User: What is the target, and where does the nanobody sit?

Reply: It is ribosome-binding factor A from Gammaproteobacteria. The site spans helices, strands and a loop. All structures and binding effects here are a model's predictions, not measurements.

User: The target sequence is: MSTNSRLKRINEQLRQELSMLIRKEITDPRAMLVSITLVETVRDFSQAKVYVTYLGPDEERQEIIDLLHEYGPEFRRQLGKILRLRTIPRFHFVYDDLLEKSNAITSLITEAIRSDEQKAKEHPSEETSHSEFEDESKN

The starting nanobody, numbered sequentially rather than by an antibody scheme, is: QVQLVESGGGLVQAGGSLRLSCAASGFTLSIGDTAWYRQAPGKEREWVAAIRSRGGTTKYADSVKGRFTISRDNAKNTVYLQMNSLKPEDTAVYYCYVKDDGDYWGQGTQVTVSA

The two are predicted to dock like this:
Amino acid sequence: MSTNSRLKRINEQLRQELSMLIRKEITDPRAMLVSITLVETVRDFSQAKVYVTYLGPDEERQEIIDLLHEYGPEFRRQLGKILRLRTIPRFHFVYDDLLEKSNAITSLITEAIRSDEQKAKEHPSEETSHSEFEDESKN
Amino acid sequence: QVQLVESGGGLVQAGGSLRLSCAASGFTLSIGDTAWYRQAPGKEREWVAAIRSRGGTTKYADSVKGRFTISRDNAKNTVYLQMNSLKPEDTAVYYCYVKDDGDYWGQGTQVTVSA
Repeated sequence: MSTNSRLKRINEQLRQELSMLIRKEITDPRAMLVSITLVETVRDFSQAKVYVTYLGPDEERQEIIDLLHEYGPEFRRQLGKILRLRTIPRFHFVYDDLLEKSNAITSLITEAIRSDEQKAKEHPSEETSHSEFEDESKN
Repeated sequence: QVQLVESGGGLVQAGGSLRLSCAASGFTLSIGDTAWYRQAPGKEREWVAAIRSRGGTTKYADSVKGRFTISRDNAKNTVYLQMNSLKPEDTAVYYCYVKDDGDYWGQGTQVTVSA
């Protein structure tokens, strides 16, 4: 098994186990609104970056990140019981803003389509839309 | 322009049921995730239930699990909250929330559960 394949499997295992621990260990009900999108573990397993999203108001985002960091030591303790790893990484939780960037691009495309529809009323023979472009890029 | 309109609130006896609706206009709910929040007098707003825009995965706060059901009708651009076995502690203003390119809130609908 190559080192990249092992690390990739461990990252996915960490993503799954951390997702369950967040729901189990954190008593704040807003923890149910957190999703882990990606885990990136360094090769020596000393640290892992954990990308998260939060289905809640943007004003709560930093509070949620701080809450996740507060539970970091407890997550590592629980994972030490579950995983057969010599070293459980220290977790660094960061917000994954990729969806917000994708929505901003979609909004620009929608505005361009509306502008093209106005011009198309003057030139009805030429009307092309690529509004689905962002949907395909998300797959 | 974007609007969220809640309806279906009211006064009900404990043990009763209500169905809340959140009708959206001005954008599609297919991009954004939707949730219900509630705020009782003198308390902070709290999350109640959520439904994902893709896949329809639902989640519930422990205080309502088994009693409340969130659902979505994409054709009507509407999200529902079926509230069964209502308790006096469910008394609050209920807000529809949509997360899309920003935060969108409805005006709220009052739910009052009498003992």

This is our initial reference, and all mutations are in the nanobody. What about D to L at position 33, D to Q at 101 and D to Y at 103?

Reply: The calculation strongly disfavors this variant and finds no reliable pose. In the reference, D33 in CDR1 rests on target L55, while in CDR3, D101 grazes target N103 and D103 hydrogen-bonds to the backbone of target D58. Losing that bond may contribute.

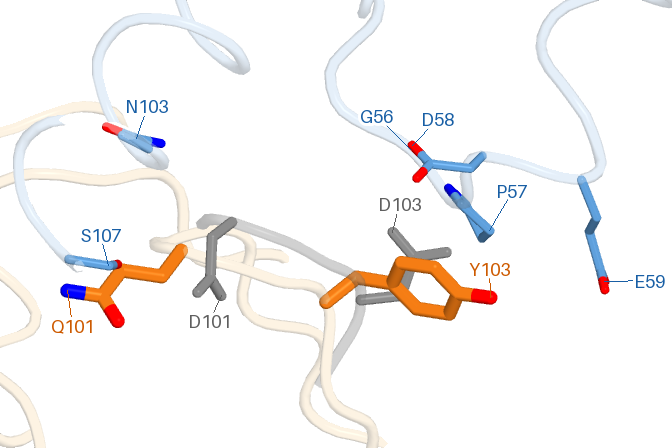
D to Y at 103 and D to Q at 101, overlaid on the reference pose near target P57, D58 and N103, with old side chains gray, new ones orange and target residues blue. In every panel, a dashed line is a polar contact in that particular model; a bond that most other predictions lack is treated as absent in the text.

User: And D to V at position 33, Y to F at 97 and D to Q at 100?

Reply: Binding is predicted to weaken sharply, with no dependable placement. Y97 in CDR3 covers target L55, G56 and P57 and hydrogen-bonds to the G56 backbone. Phenylalanine lacks the hydroxyl that probably makes this bond, though the other mutations may matter too.

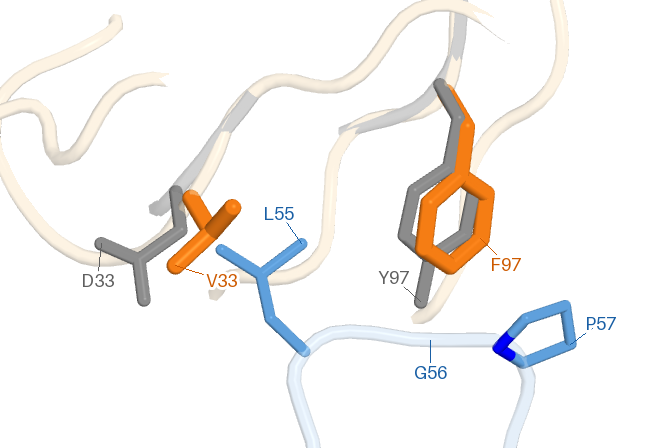
Y to F at 97 and D to V at 33, overlaid near target L55, G56 and P57.

User: What about I to V at position 31, Y to L at 97 and D to P at 103?

Reply: By the model, this variant is far less likely to bind, and its pose is uncertain. I31 hardly reaches the target, so the likelier causes are losing the ring at 97 and placing proline, which cannot donate hydrogen bonds, at 103.

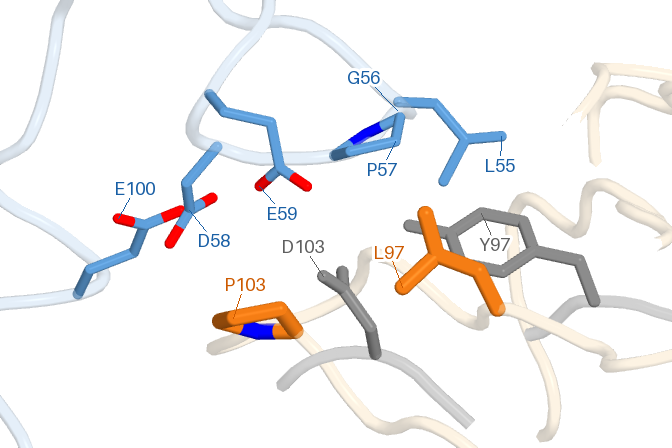
Y to L at 97 and D to P at 103 beside target L55 through E59.

User: How do T to V at position 28, T to M at 34 and R to F at 52 fare?

Reply: They are computed to be favorable, and this variant becomes the reference. In CDR2, R52's hydrogen bond to target S35 gives way to F52 packing on target L33 and L55, a plausible hydrophobic match. Neither threonine has a steady contact, whereas V28 lies against target S107, T110 and E111, and M34 brushes L55. Framework Y37 also gains a hydrogen bond to the L55 backbone. No mutation can be credited alone.

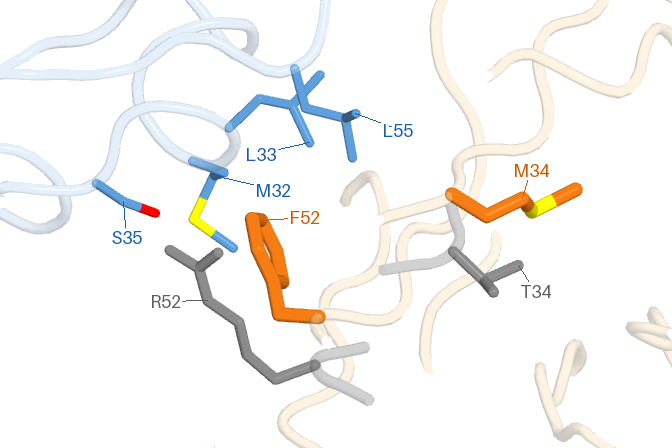
R to F at 52 and T to M at 34 beside target L33, S35 and L55.

User: Take D to N at position 33, M to N at 34 and F to R at 52.

Reply: The variant is heavily disfavored by the calculation, with no trustworthy pose. All three original residues touch target L55, M34 only lightly. Exchanging F52's ring for a charge probably suits that greasy surface poorly.

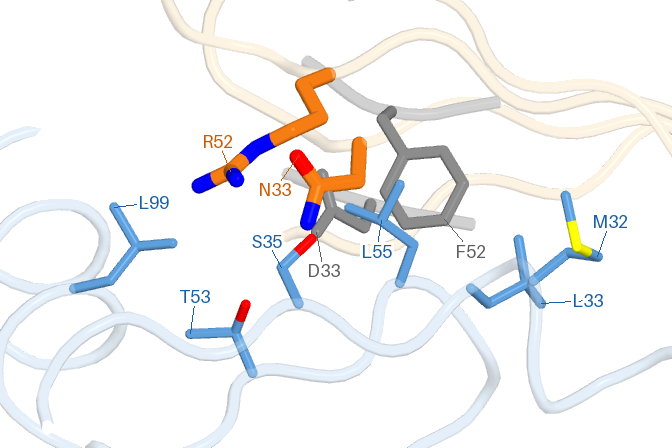
F to R at 52 and D to N at 33 near target L33 and L55.

User: What of F to N at position 27, V to L at 28 and Y to Q at 97?

Reply: They are computed to be very unfavorable, leaving the pose unresolved. F27 only skims target S107, but leucine may crowd the helix where V28 fits, and glutamine lacks Y97's broad face for covering the target loop.

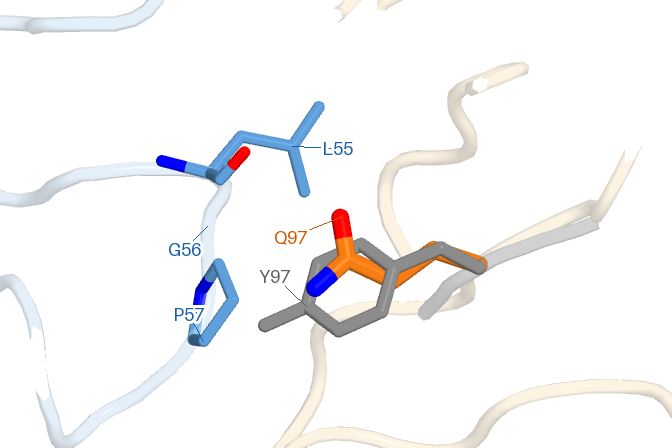
Y to Q at 97, overlaid near target L55, G56 and P57.

User: And F to V at position 52, D to N at 100 and D to H at 103?

Reply: Predicted binding weakens greatly, and no convincing complex forms. Valine may be too short to bridge target L33 and L55 as F52 does. D100's contact with target A104 and D103's bond to the D58 backbone are also at stake.

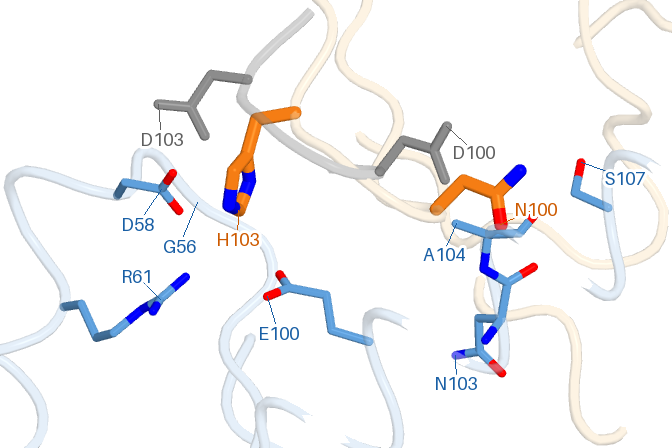
D to H at 103 and D to N at 100, overlaid near target D58 and A104.

User: Consider M to F at position 34, Y to T at 97 and D to R at 103.

Reply: The model makes binding much less likely and cannot place the nanobody reliably. Arginine might seem a better neighbor for target D58 than D103 is, but any benefit could be masked by shrinking Y97 or enlarging M34.

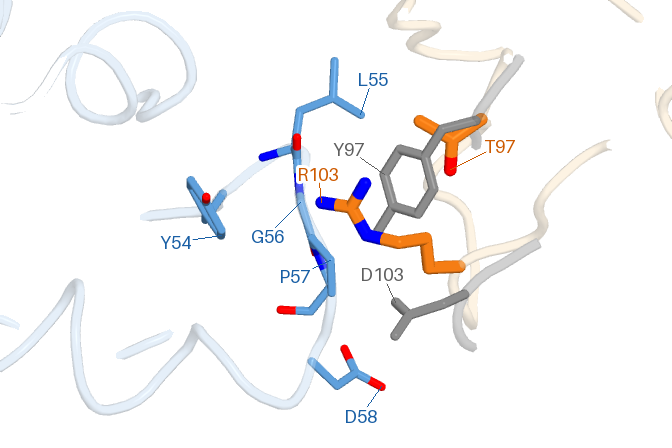
D to R at 103 and Y to T at 97, overlaid near target L55 through D58.

User: What about F to D at position 52, Y to F at 97 and K to E at 99?

Reply: The calculation strongly disfavors them, and no pose is credible. K99 forms a salt bridge with target D58 and lies against E100, so glutamate there would probably be repelled. The variant also removes F52's ring and Y97's hydroxyl.

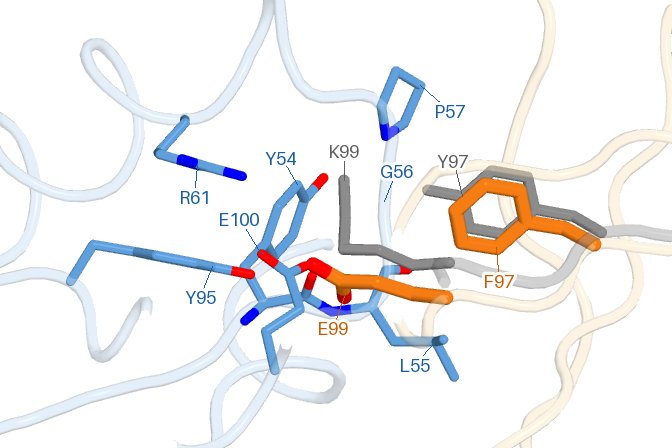
K to E at 99 and Y to F at 97, overlaid near target G56, R61 and E100.

User: How about L to V at position 29, G to N at 32 and D to I at 100?

Reply: These are predicted to strengthen binding and carry forward into the reference. N32 hydrogen-bonds to target S107, where glycine has no lasting contact. I100 packs on target A104 as D100 does, perhaps better suiting its methyl group. Position 29 stays out of steady contact.

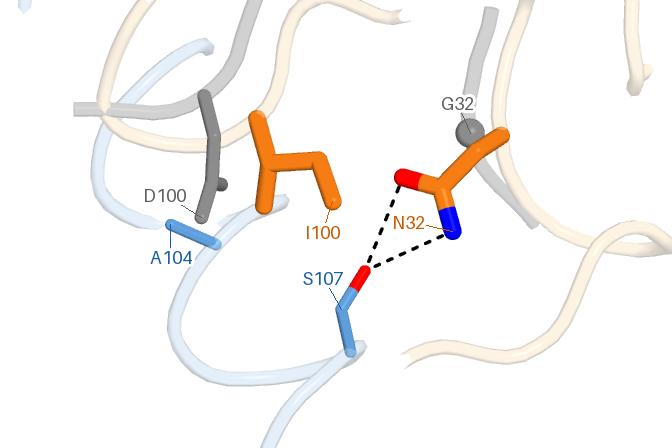
D to I at 100 and G to N at 32 beside target A104 and S107.

User: And G to P at position 26, F to Y at 27 and Y to R at 97?

Reply: This variant is computed to be highly unfavorable, without a settled pose. G26 and F27 merely graze target E111, so losing Y97's fit on L55 and G56 seems likelier to matter, although proline could distort CDR1.

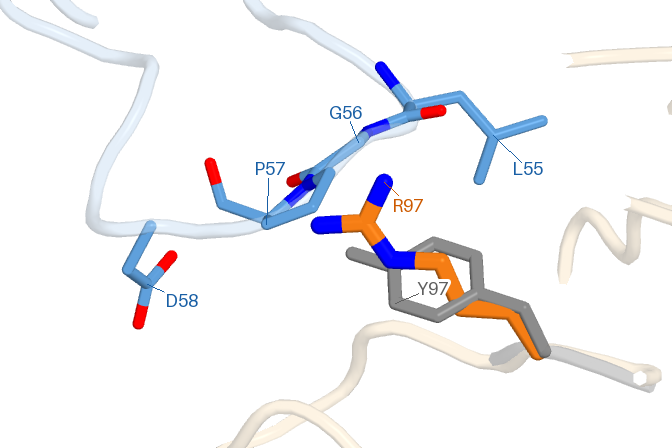
Y to R at 97, overlaid near target L55 through D58.

User: Take D to V at position 33, D to M at 101 and G to Y at 102.

Reply: Binding becomes far less likely by the model, which offers no reliable placement. D33 rests on target L55, while D101 and G102 only brush A104 and D58. Bulkier side chains might disturb CDR3's shape.

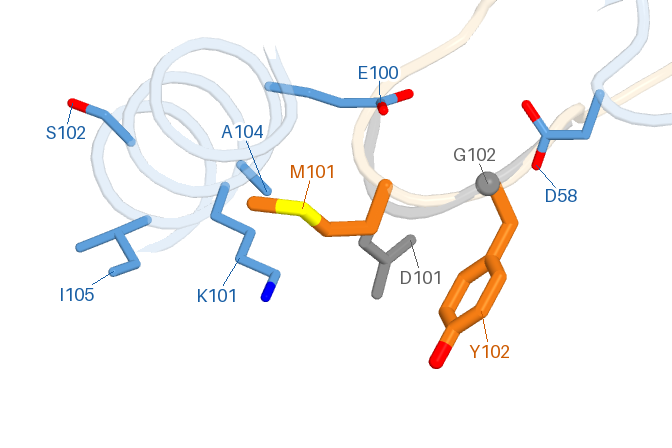
D to M at 101 and G to Y at 102, overlaid near target D58 and A104.

User: What about M to L at position 34, R to E at 54 and D to G at 101?

Reply: The calculation favors this variant, making it the reference. The contacts explain little: position 34 still grazes target L55, position 54 has no steady partner, and G101 brushes target E100 as well as A104. Removing an acid near E100 might help.

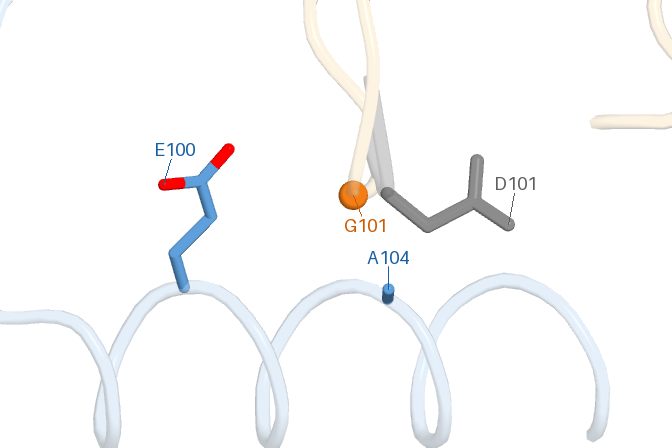
D to G at 101 beside target E100 and A104.

User: And F to W at position 27, Y to L at 97 and G to L at 101?

Reply: A large weakening of binding is predicted, with the pose in doubt. F27 and G101 touch the target only lightly, though larger residues could crowd it. L97 cannot reproduce tyrosine's side-chain hydrogen bonding.

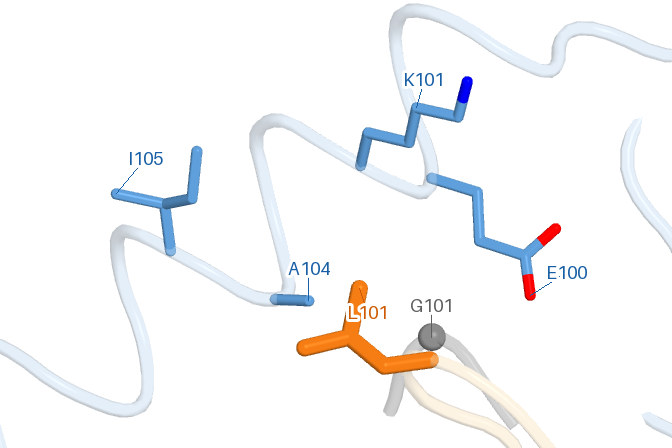
G to L at 101, overlaid near target E100 and A104.

User: How do F to Y at position 27, I to R at 31 and K to R at 99 fare?

Reply: They are computed to be roughly neutral, so the reference stays. Y27 still skims the target helix, and R31 packs on target T110 as I31 does. R99 lacks lysine's bond to the target G56 backbone but keeps the salt bridges to D58 and E100, suggesting that positive charge is what counts.

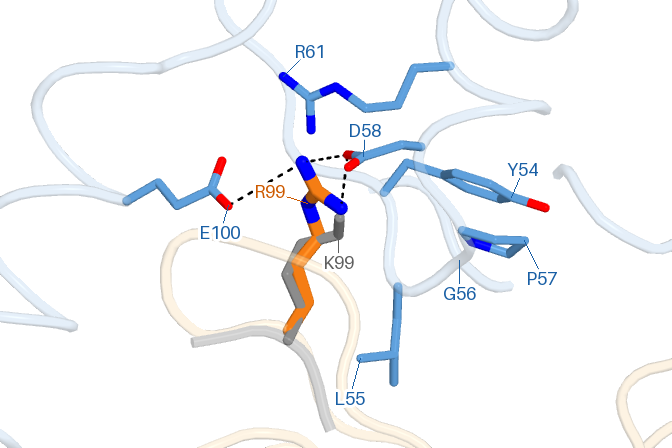
K to R at 99 near target G56, D58, R61 and E100.

User: What about A to V at position 35, I to Y at 100 and D to K at 103?

Reply: The calculation strongly disfavors this variant. K103 gains a salt bridge with target D58 but loses D103's backbone bond and P57 contact. Y100 meets target E100 and N103 instead of A104. V35 still touches target L55, yet Y37 and Y97 lose it and F52 leaves target L33, so the larger residues may displace the interface.

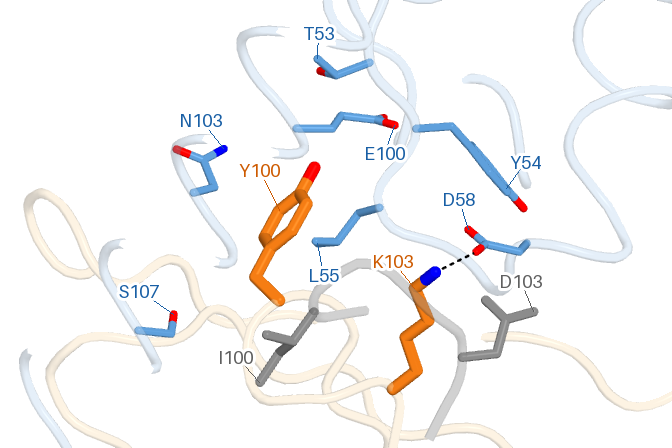
I to Y at 100 and D to K at 103 near target D58, E100 and N103.

User: Which design is best overall?

Reply: The reference carrying V28, V29, N32, L34, F52, E54, I100 and G101 is far more likely to bind than the start, by the model, and its interface is confidently predicted. Its sequence is: QVQLVESGGGLVQAGGSLRLSCAASGFVVSINDLAWYRQAPGKEREWVAAIFSEGGTTKYADSVKGRFTISRDNAKNTVYLQMNSLKPEDTAVYYCYVKIGGDYWGQGTQVTVSA

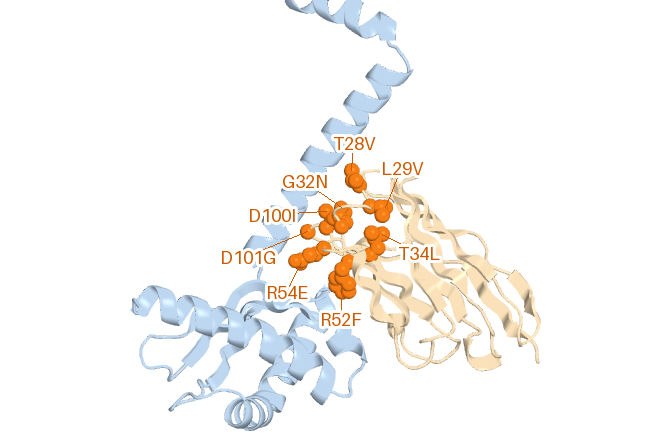
The final complex, with the target pale blue, the nanobody pale orange and side chains that differ from the start as orange spheres.

User: What does this target want from a binder?

Reply: The predictions favor enclosing the target's L55 to D58 stretch. Y37 and Y97 hydrogen-bond to its backbone, a small A35 sits on L55, and W105 covers P57. Aromatic W47 and F52 suit the hydrophobic patch around target L33, and position 99 favors a positive charge between target D58 and E100. Along the target helix, V28 and I100 supply compact hydrophobic packing and N32 a hydrogen bond.

The predictions argue against replacing Y97, D33 or D103, putting small or charged residues at 52, and adding bulk at 101. Mutations always come in groups, so each of these preferences is an inference.